Mutating a minibinder against a dinitrogenase cofactor biosynthesis domain protein

The target is an Anaerotignum protein containing a dinitrogenase iron-molybdenum cofactor biosynthesis domain. The sequence used may be one domain of it.

Target sequence: MRLALLGGFLVRVAIPTRDGRIESVFSRAEEFTIYDVEIELVKSKVTAPLGGRELGSFLMEEAINVVICGKIRSGTRNIMRVKRVELLYGVTGNADDIMIRYLSGERLGNVDENAFWSNDGEGLE

The site comprises a helix spanning D96 to S104, a strand around E40 to V42, and the acidic tail from E113 to E125. The binder has 69 residues, with three strands and a helix.

Starting binder: SNVEIEWLKVVHRDEDGRIEKSVLAAKVRDLRTGEEYLMLLREFPGDYTPEEAREVRRAARERIRRLLQ

Predicted complex (target, then binder):
Amino acid sequence: MRLALLGGFLVRVAIPTRDGRIESVFSRAEEFTIYDVEIELVKSKVTAPLGGRELGSFLMEEAINVVICGKIRSGTRNIMRVKRVELLYGVTGNADDIMIRYLSGERLGNVDENAFWSNDGEGLE
Amino acid sequence: SNVEIEWLKVVHRDEDGRIEKSVLAAKVRDLRTGEEYLMLLREFPGDYTPEEAREVRRAARERIRRLLQ
């Protein structure tokens, strides 16, 4: 559920990045840029990688609601589904620009709100 | 004063490469805390003009200073 669209609930978006751009392969990310979305202002911070945490724990502990990324394997996509994290994948470019497009209502990449079993060909490096 | 502003332009293009929508935004750094913010300032049909951008940026500077004061 996208609570940010319901009048100012905090939504946290995570983008795996390198030098301000989306890391093209999710598993190779050495940092995440995390965006706290509110009505008028999006606060951003860059954080260390998972820090030894499993992905599911990271998503829960940082309260991530949305992940926007490049290539990602189906197994990792399933973690997003199980944790009820919205996933937009196959996206490239500057992270801040991507966030502006997201906030303006543009549909980005491939949306995986109800992940199903799928062929694994797009998620491979 | 205590704020650094970087203006951003993001465009959505149609299949012919024409700008269908443009978005003027700001990346704002609070120099006291080092915290960074993004603000979506204005969406325009087509490509916005320099005059339109100038007016939006002027208003935005006042708003940003109030919000981060």

All structures and binding effects here are model predictions, not experimental findings. Each step mutates the template, the best design so far. Target residues are labelled as such, and all others are the binder's.

Step 1. E35->A, Y37->S and L40->M alter the third strand. The starting binder cannot be placed reliably on the target, so the old residues have no known partners. One would expect this variant to bind more weakly than the template. It cannot be placed either, leaving no contacts to explain why.

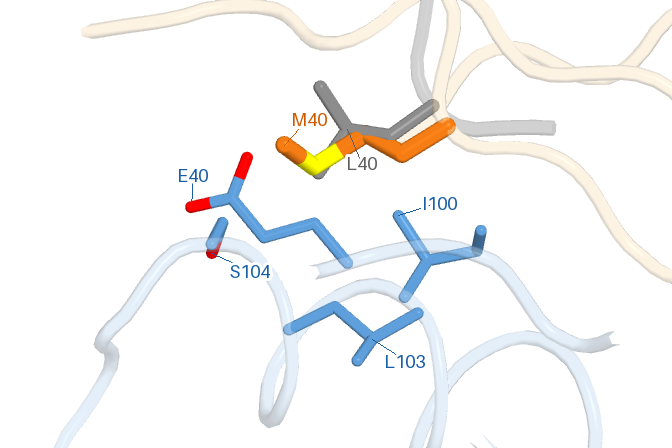
L40->M near target E40, I100, L103 and S104, with the old side chain gray, the new one orange and target residues blue. Here and below, any dashes link polar atoms that lie close in one sampled model; some don't hold up in repeat predictions, and the text doesn't count them.

Step 2. E36->A, L38->Y and M39->L change the same strand, again without known partners. Bearing these mutations, the binder is predicted to bind less strongly. Its position remains uncertain and the cause unknown.

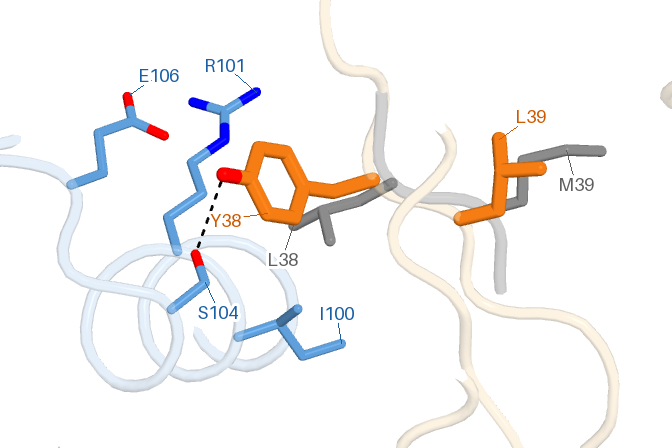
L38->Y and M39->L near target I100, R101, S104 and E106, with the old binder superposed on the new pose.

Step 3. H12->R, L24->M and R57->K fall in the first strand, second strand and helix, where no contacts are established. With these in place, the modelled binder appears to outbind the template by far, and replaces it. R12 forms a salt bridge with target E113 and lies against target F116 and W117. K57 pairs with target E122, while M24 makes no lasting contact. Arginine plausibly suits an acid flanked by aromatic rings, though no mutation is tested alone.

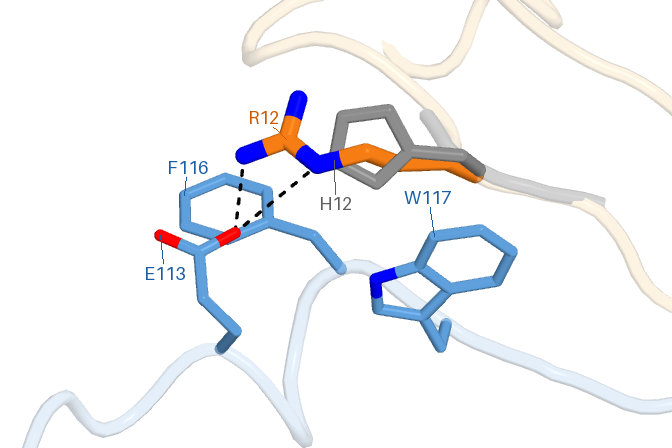
H12->R with target E113, F116 and W117, the old binder overlaid on the new pose.

Step 4. The mutations are W7->F, V11->N and R42->E. In the first strand, W7 grazes target E122, while V11 pairs its backbone with target S118 and touches target D120. R42 has no steady partner. Predicted effect on affinity: detrimental. F7 gains backbone hydrogen bonds to target E122 and G123, and N11 bonds to target D120, but V10 loses target R101. These contacts do not clearly explain the decline.

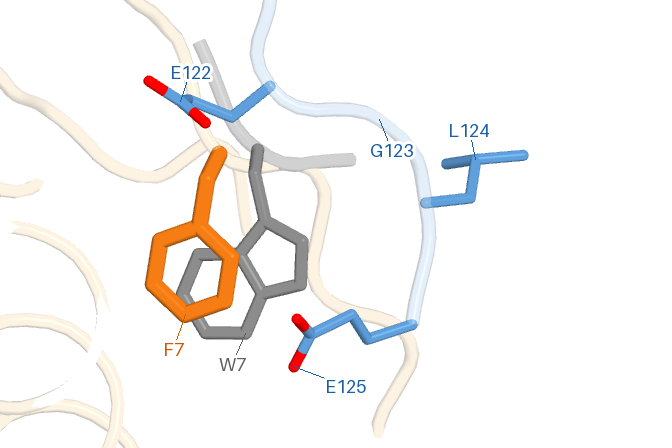
W7->F beside target E122, G123, L124 and E125.

Step 5. V11->A, M39->L and E43->V replace residues resting on target D120, L41 and S104, respectively. One would expect much weaker binding. A11 keeps only its backbone pairing, L39 merely brushes target E40 and L41, and V43 still meets target S104. Y37 loses target K43, and L38 its backbone bond to target V42, suggesting that the third strand loosens.

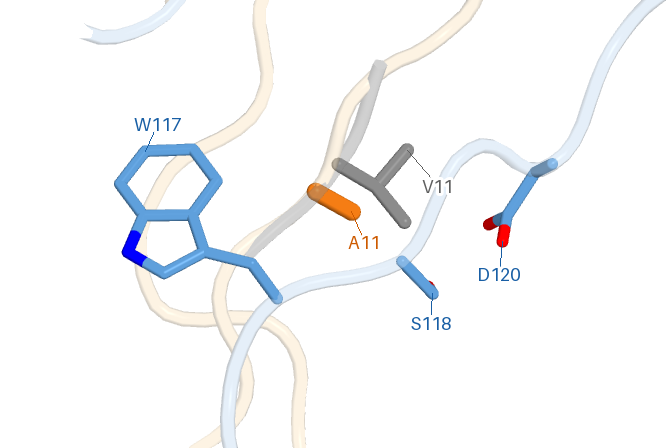
V11->A beside target W117, S118 and D120.

Step 6. W7->H, Y37->G and P50->V replace a residue grazing target E122, one lying against target K43, and a helix residue without steady contacts. The binder is predicted to bind with about unchanged strength, so the template stays. H7 still grazes target E122, and G37 only brushes target V42. V10 loses target R101, but V23 gains target S104 and L40 a backbone bond to target E40, so losses and gains may cancel.

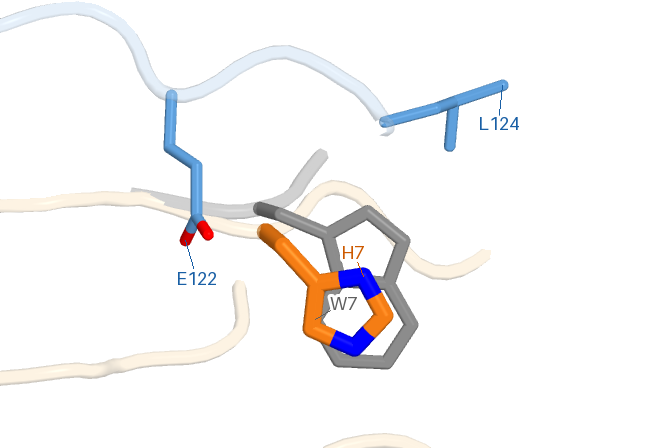
W7->H beside target E122 and L124.

Step 7. Next come K9->E, Y37->P and L40->Y. K9 pairs its backbone with target D120, Y37 meets target K43, and L40 rests on target L103. With these in place, the modelled binder falls far short of the template and has no dependable placement. Glutamate may repel the acidic tail, proline may disrupt the strand, and tyrosine may crowd the target helix.

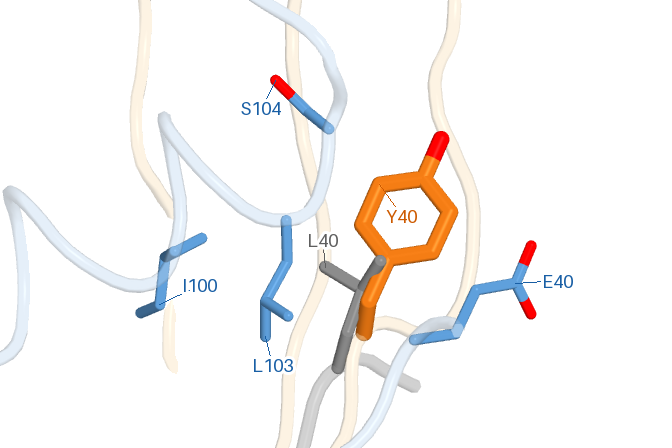
L40->Y among target E40, I100, L103 and S104.

Step 8. E36->R, L40->S and E43->Y change third-strand residues that respectively graze target S44 and touch target L103 and S104. Predicted effect on affinity: strongly detrimental. The binding arrangement becomes uncertain. One possible cause is that small, polar serine cannot replace leucine's hydrophobic contact.

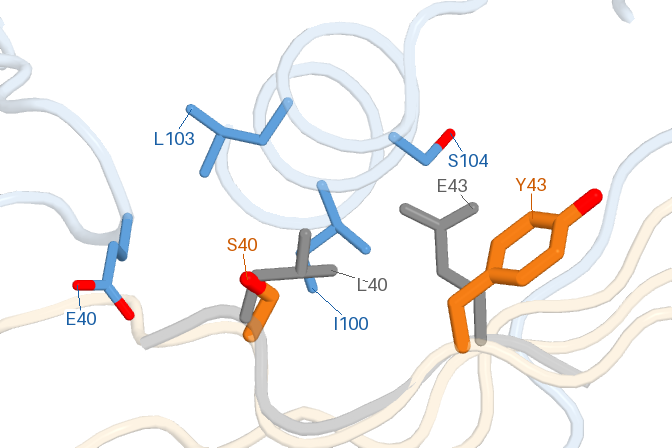
L40->S and E43->Y near target I100, L103 and S104, with the variant superposed on the earlier pose.

Step 9. V11->I, K27->P and R54->I replace the partner of target S118 and D120, a second-strand lysine bridging to target D96, and a helix residue without steady contacts. One would expect far weaker binding, and no reliable complex emerges. Proline cannot make the salt bridge and lacks the backbone NH that strands use for pairing, making it a likely contributor.

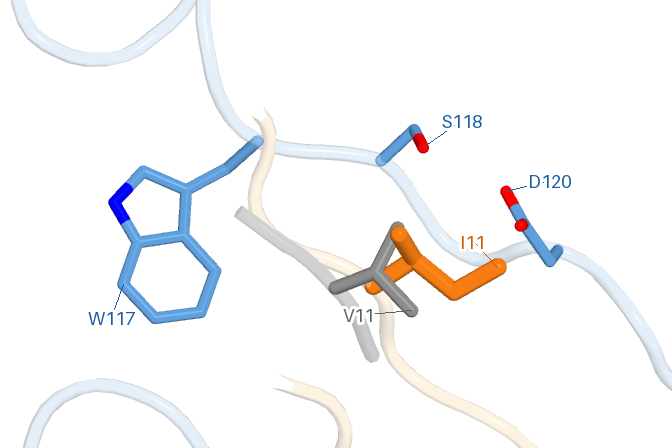
V11->I near target W117, S118 and D120, with the variant overlaid on the earlier pose.

Step 10. The mutations are R12->K, A25->V and L40->H. R12 engages target E113, F116 and W117, A25 sits against target I100, and L40 against target L103. Bearing them, the binder is predicted to bind far less strongly, and its placement is unresolved. Lysine lacks arginine's flat guanidinium group, valine adds bulk, and histidine brings polarity to a hydrophobic contact. Any of these could matter.

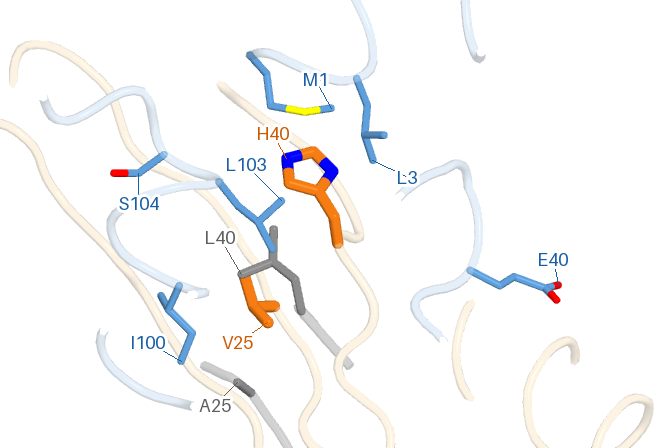
L40->H and A25->V near target E40, I100, L103 and S104.

Step 11. D14->N changes a loop residue skimming target F116, while E35->D and R66->Q change residues without steady partners. With these in place, the modelled binder appears to outbind the template, and all three carry forward. D35 forms a salt bridge with target K43, whereas N14 and Q66 make no lasting contact. The shorter acid may position its charge better, though its share of the gain is unknown.

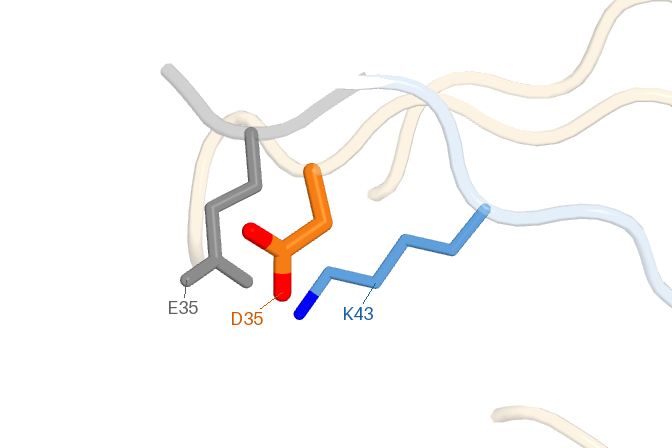
E35->D beside target K43.

Step 12. R12->I, D35->E and Y37->F replace the residues engaging target E113, F116 and W117, target K43, and target L41 to K43, respectively. Predicted effect on affinity: strongly detrimental. The binder can no longer be positioned with confidence. Isoleucine cannot pair with target E113, a plausible but unisolated cause.

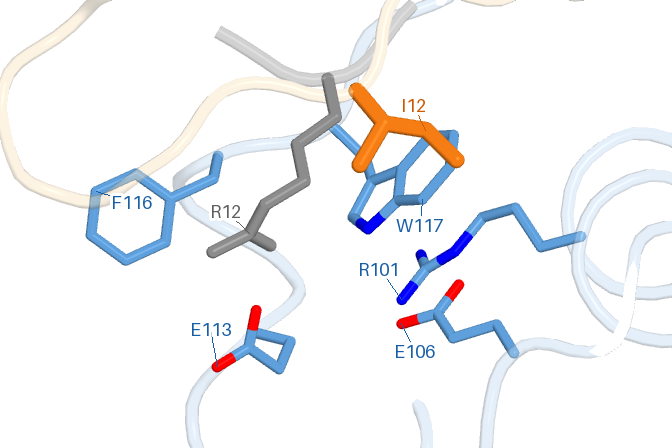
R12->I near target E113, F116 and W117, with the variant superposed on the earlier pose.

Step 13. The mutations are L8->F, K21->R and L38->Y. L8 grazes target I100 and N119, and K21 target S104 and W117. L38 nestles among target Y35, D96 and I100 and pairs its backbone with target V42. One would expect much weaker binding. No trustworthy placement remains, perhaps because the larger side chains overfill the space along the target helix.

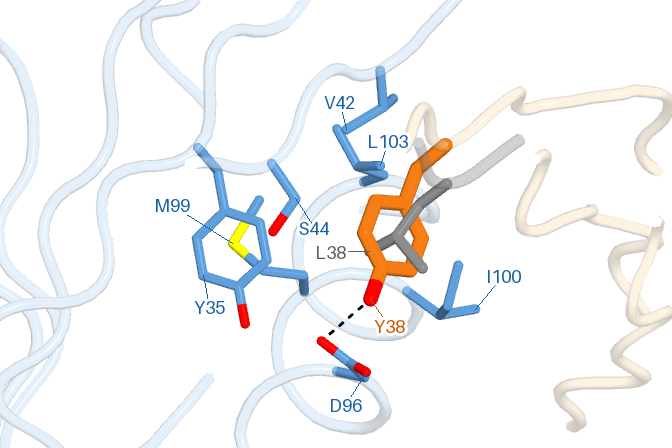
L38->Y among target Y35, V42, D96, M99 and I100.

Step 14. E6->L, K9->Q and E36->K change residues contacting target L124, target D120 and E122, and the backbone of target S44, respectively. The resulting binder is predicted to bind far less strongly, with no well-defined position. Losing K9's positive charge beside two target acids may contribute.

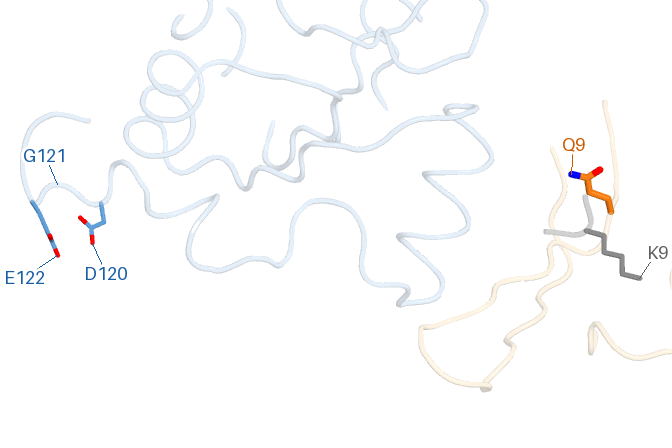
K9->Q beside target D120, G121 and E122.

Step 15. The mutations are V11->N, E36->T and L67->K. V11 meets target S118 and D120, E36 pairs with target S44, and L67, in the helix, lies against target E40 and L41. With these in place, the modelled binder appears to outbind the template, and succeeds it. N11 adds a hydrogen bond to target D120, while K67 bridges to target E40 and bonds to the backbone of target I39. The third strand's pairing shifts by two residues, T36 to target V42 and L38 to target E40, and D35 trades target K43 for L41. Since V11->N also featured in the decline of step 4, the gain probably depends on its companions.

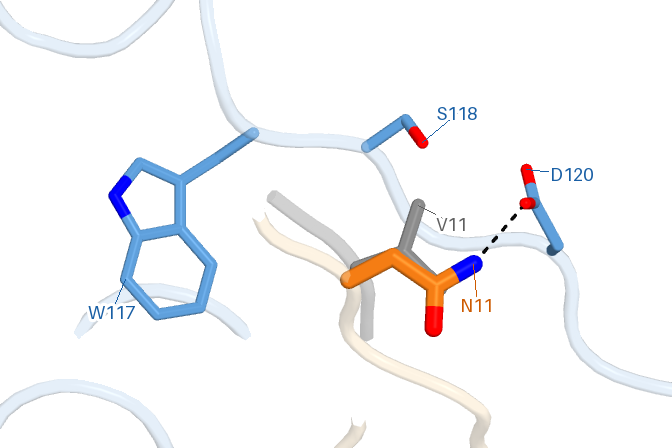
V11->N beside target W117, S118 and D120.

Step 16. Y37->E and M39->R replace residues lying against target E40, with Y37 also touching target L41. K57->R changes the salt-bridge partner of target E122. Predicted effect on affinity: strongly detrimental. The complex becomes uncertain. Removing Y37's ring was tolerated in step 6, albeit on an earlier template, so the new charges on the strand may be more to blame.

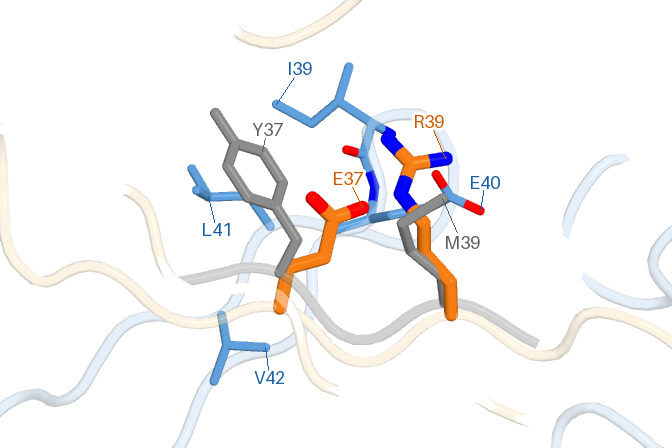
Y37->E and M39->R near target I39 to V42, with the variant overlaid on the earlier pose.

Step 17. Next come R13->K, D35->E and E43->N. R13 pairs its backbone with target F116 and bridges to target D120, D35 touches target L41, and E43 target S104. One would expect far weaker binding. K13 and E35 have no steady contacts, N43 only skims target S104, and R12 loses target E113 and F116. Despite new contacts from L8 and V23, this suggests that the first strand's end lifts away.

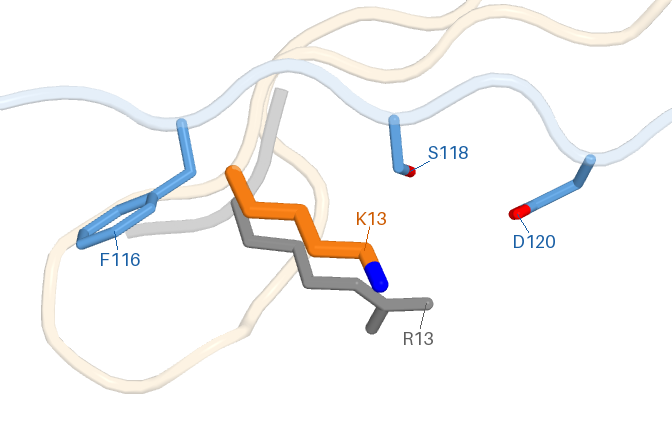
R13->K beside target F116, S118 and D120.

Step 18. E6->L, N11->D and K21->T replace a residue touching target L124 and two that hydrogen-bond to target D120 and S104, respectively. Bearing these mutations, the binder is predicted to bind much less strongly and cannot be placed reliably. Aspartate probably repels target D120, and threonine may be too short to reach target S104.

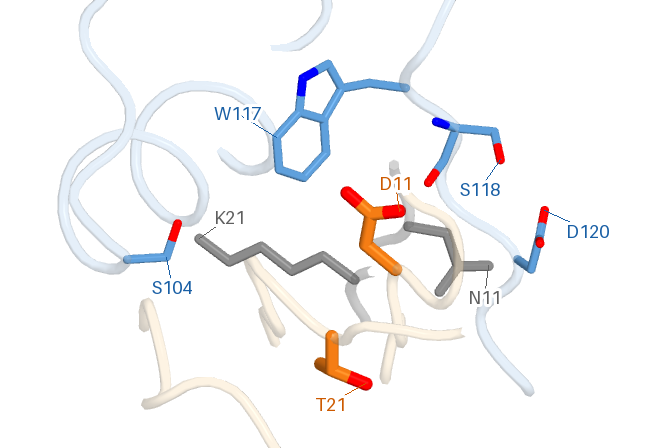
N11->D and K21->T near target S104, W117, S118 and D120, with the variant superposed on the earlier pose.

Step 19. The mutations are N11->L, L38->F and K67->A. N11 bonds to target D120, L38 fits among target Y35, D96, M99 and I100, and K67 bridges to target E40. With these in place, the modelled binder falls far below the template, and its position is unresolved. Leucine and alanine cannot make those polar bonds, and phenylalanine, like tyrosine, may be too bulky at 38.

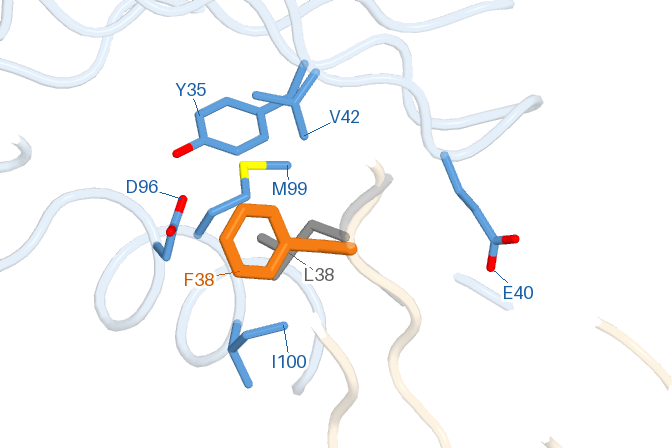
L38->F near target Y35, D96, M99 and I100, with the variant overlaid on the earlier pose.

The best design is that of step 15, which also carries the mutations of steps 3 and 11. It has a confidently modelled interface and is predicted to bind far better than the start.

Final binder: SNVEIEWLKVNRRNEDGRIEKSVMAAKVRDLRTGDTYLMLLREFPGDYTPEEAREVKRAARERIRQKLQ

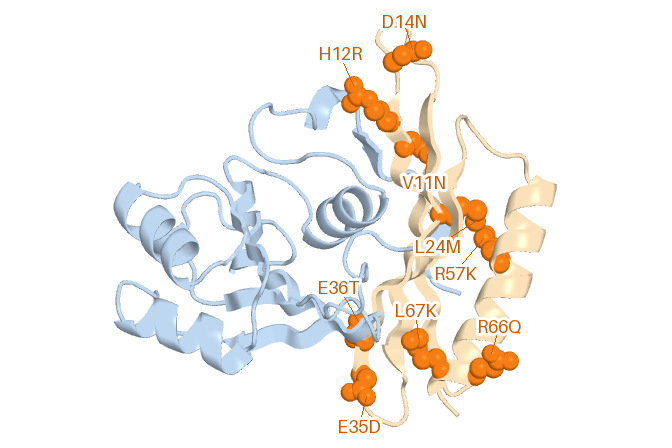
The final complex, with the target pale blue, the binder pale orange and side chains differing from the start as orange spheres.

The predictions favor a binder that pairs backbones with two target segments: its first strand with target F116 to E125, and its third with target E40 to V42. They favor positive side chains facing the target's acids: R12 at E113, R13 at D120, K27 at D96, K57 at E122, R61 at E125, and R63 and K67 at E40. Target D120 also accepts a neutral hydrogen-bond donor, N11. Against the target helix, they favor modest aliphatic side chains, with V10, V23, A25 and L38 around target I100 and L40 on target L103.

The predictions disfavor acids at binder positions 9 and 11, proline in the strands, aromatic rings at 38, and replacement of L40, R12 or R13, even arginine by lysine. Because every step combines three mutations, these preferences remain inferences.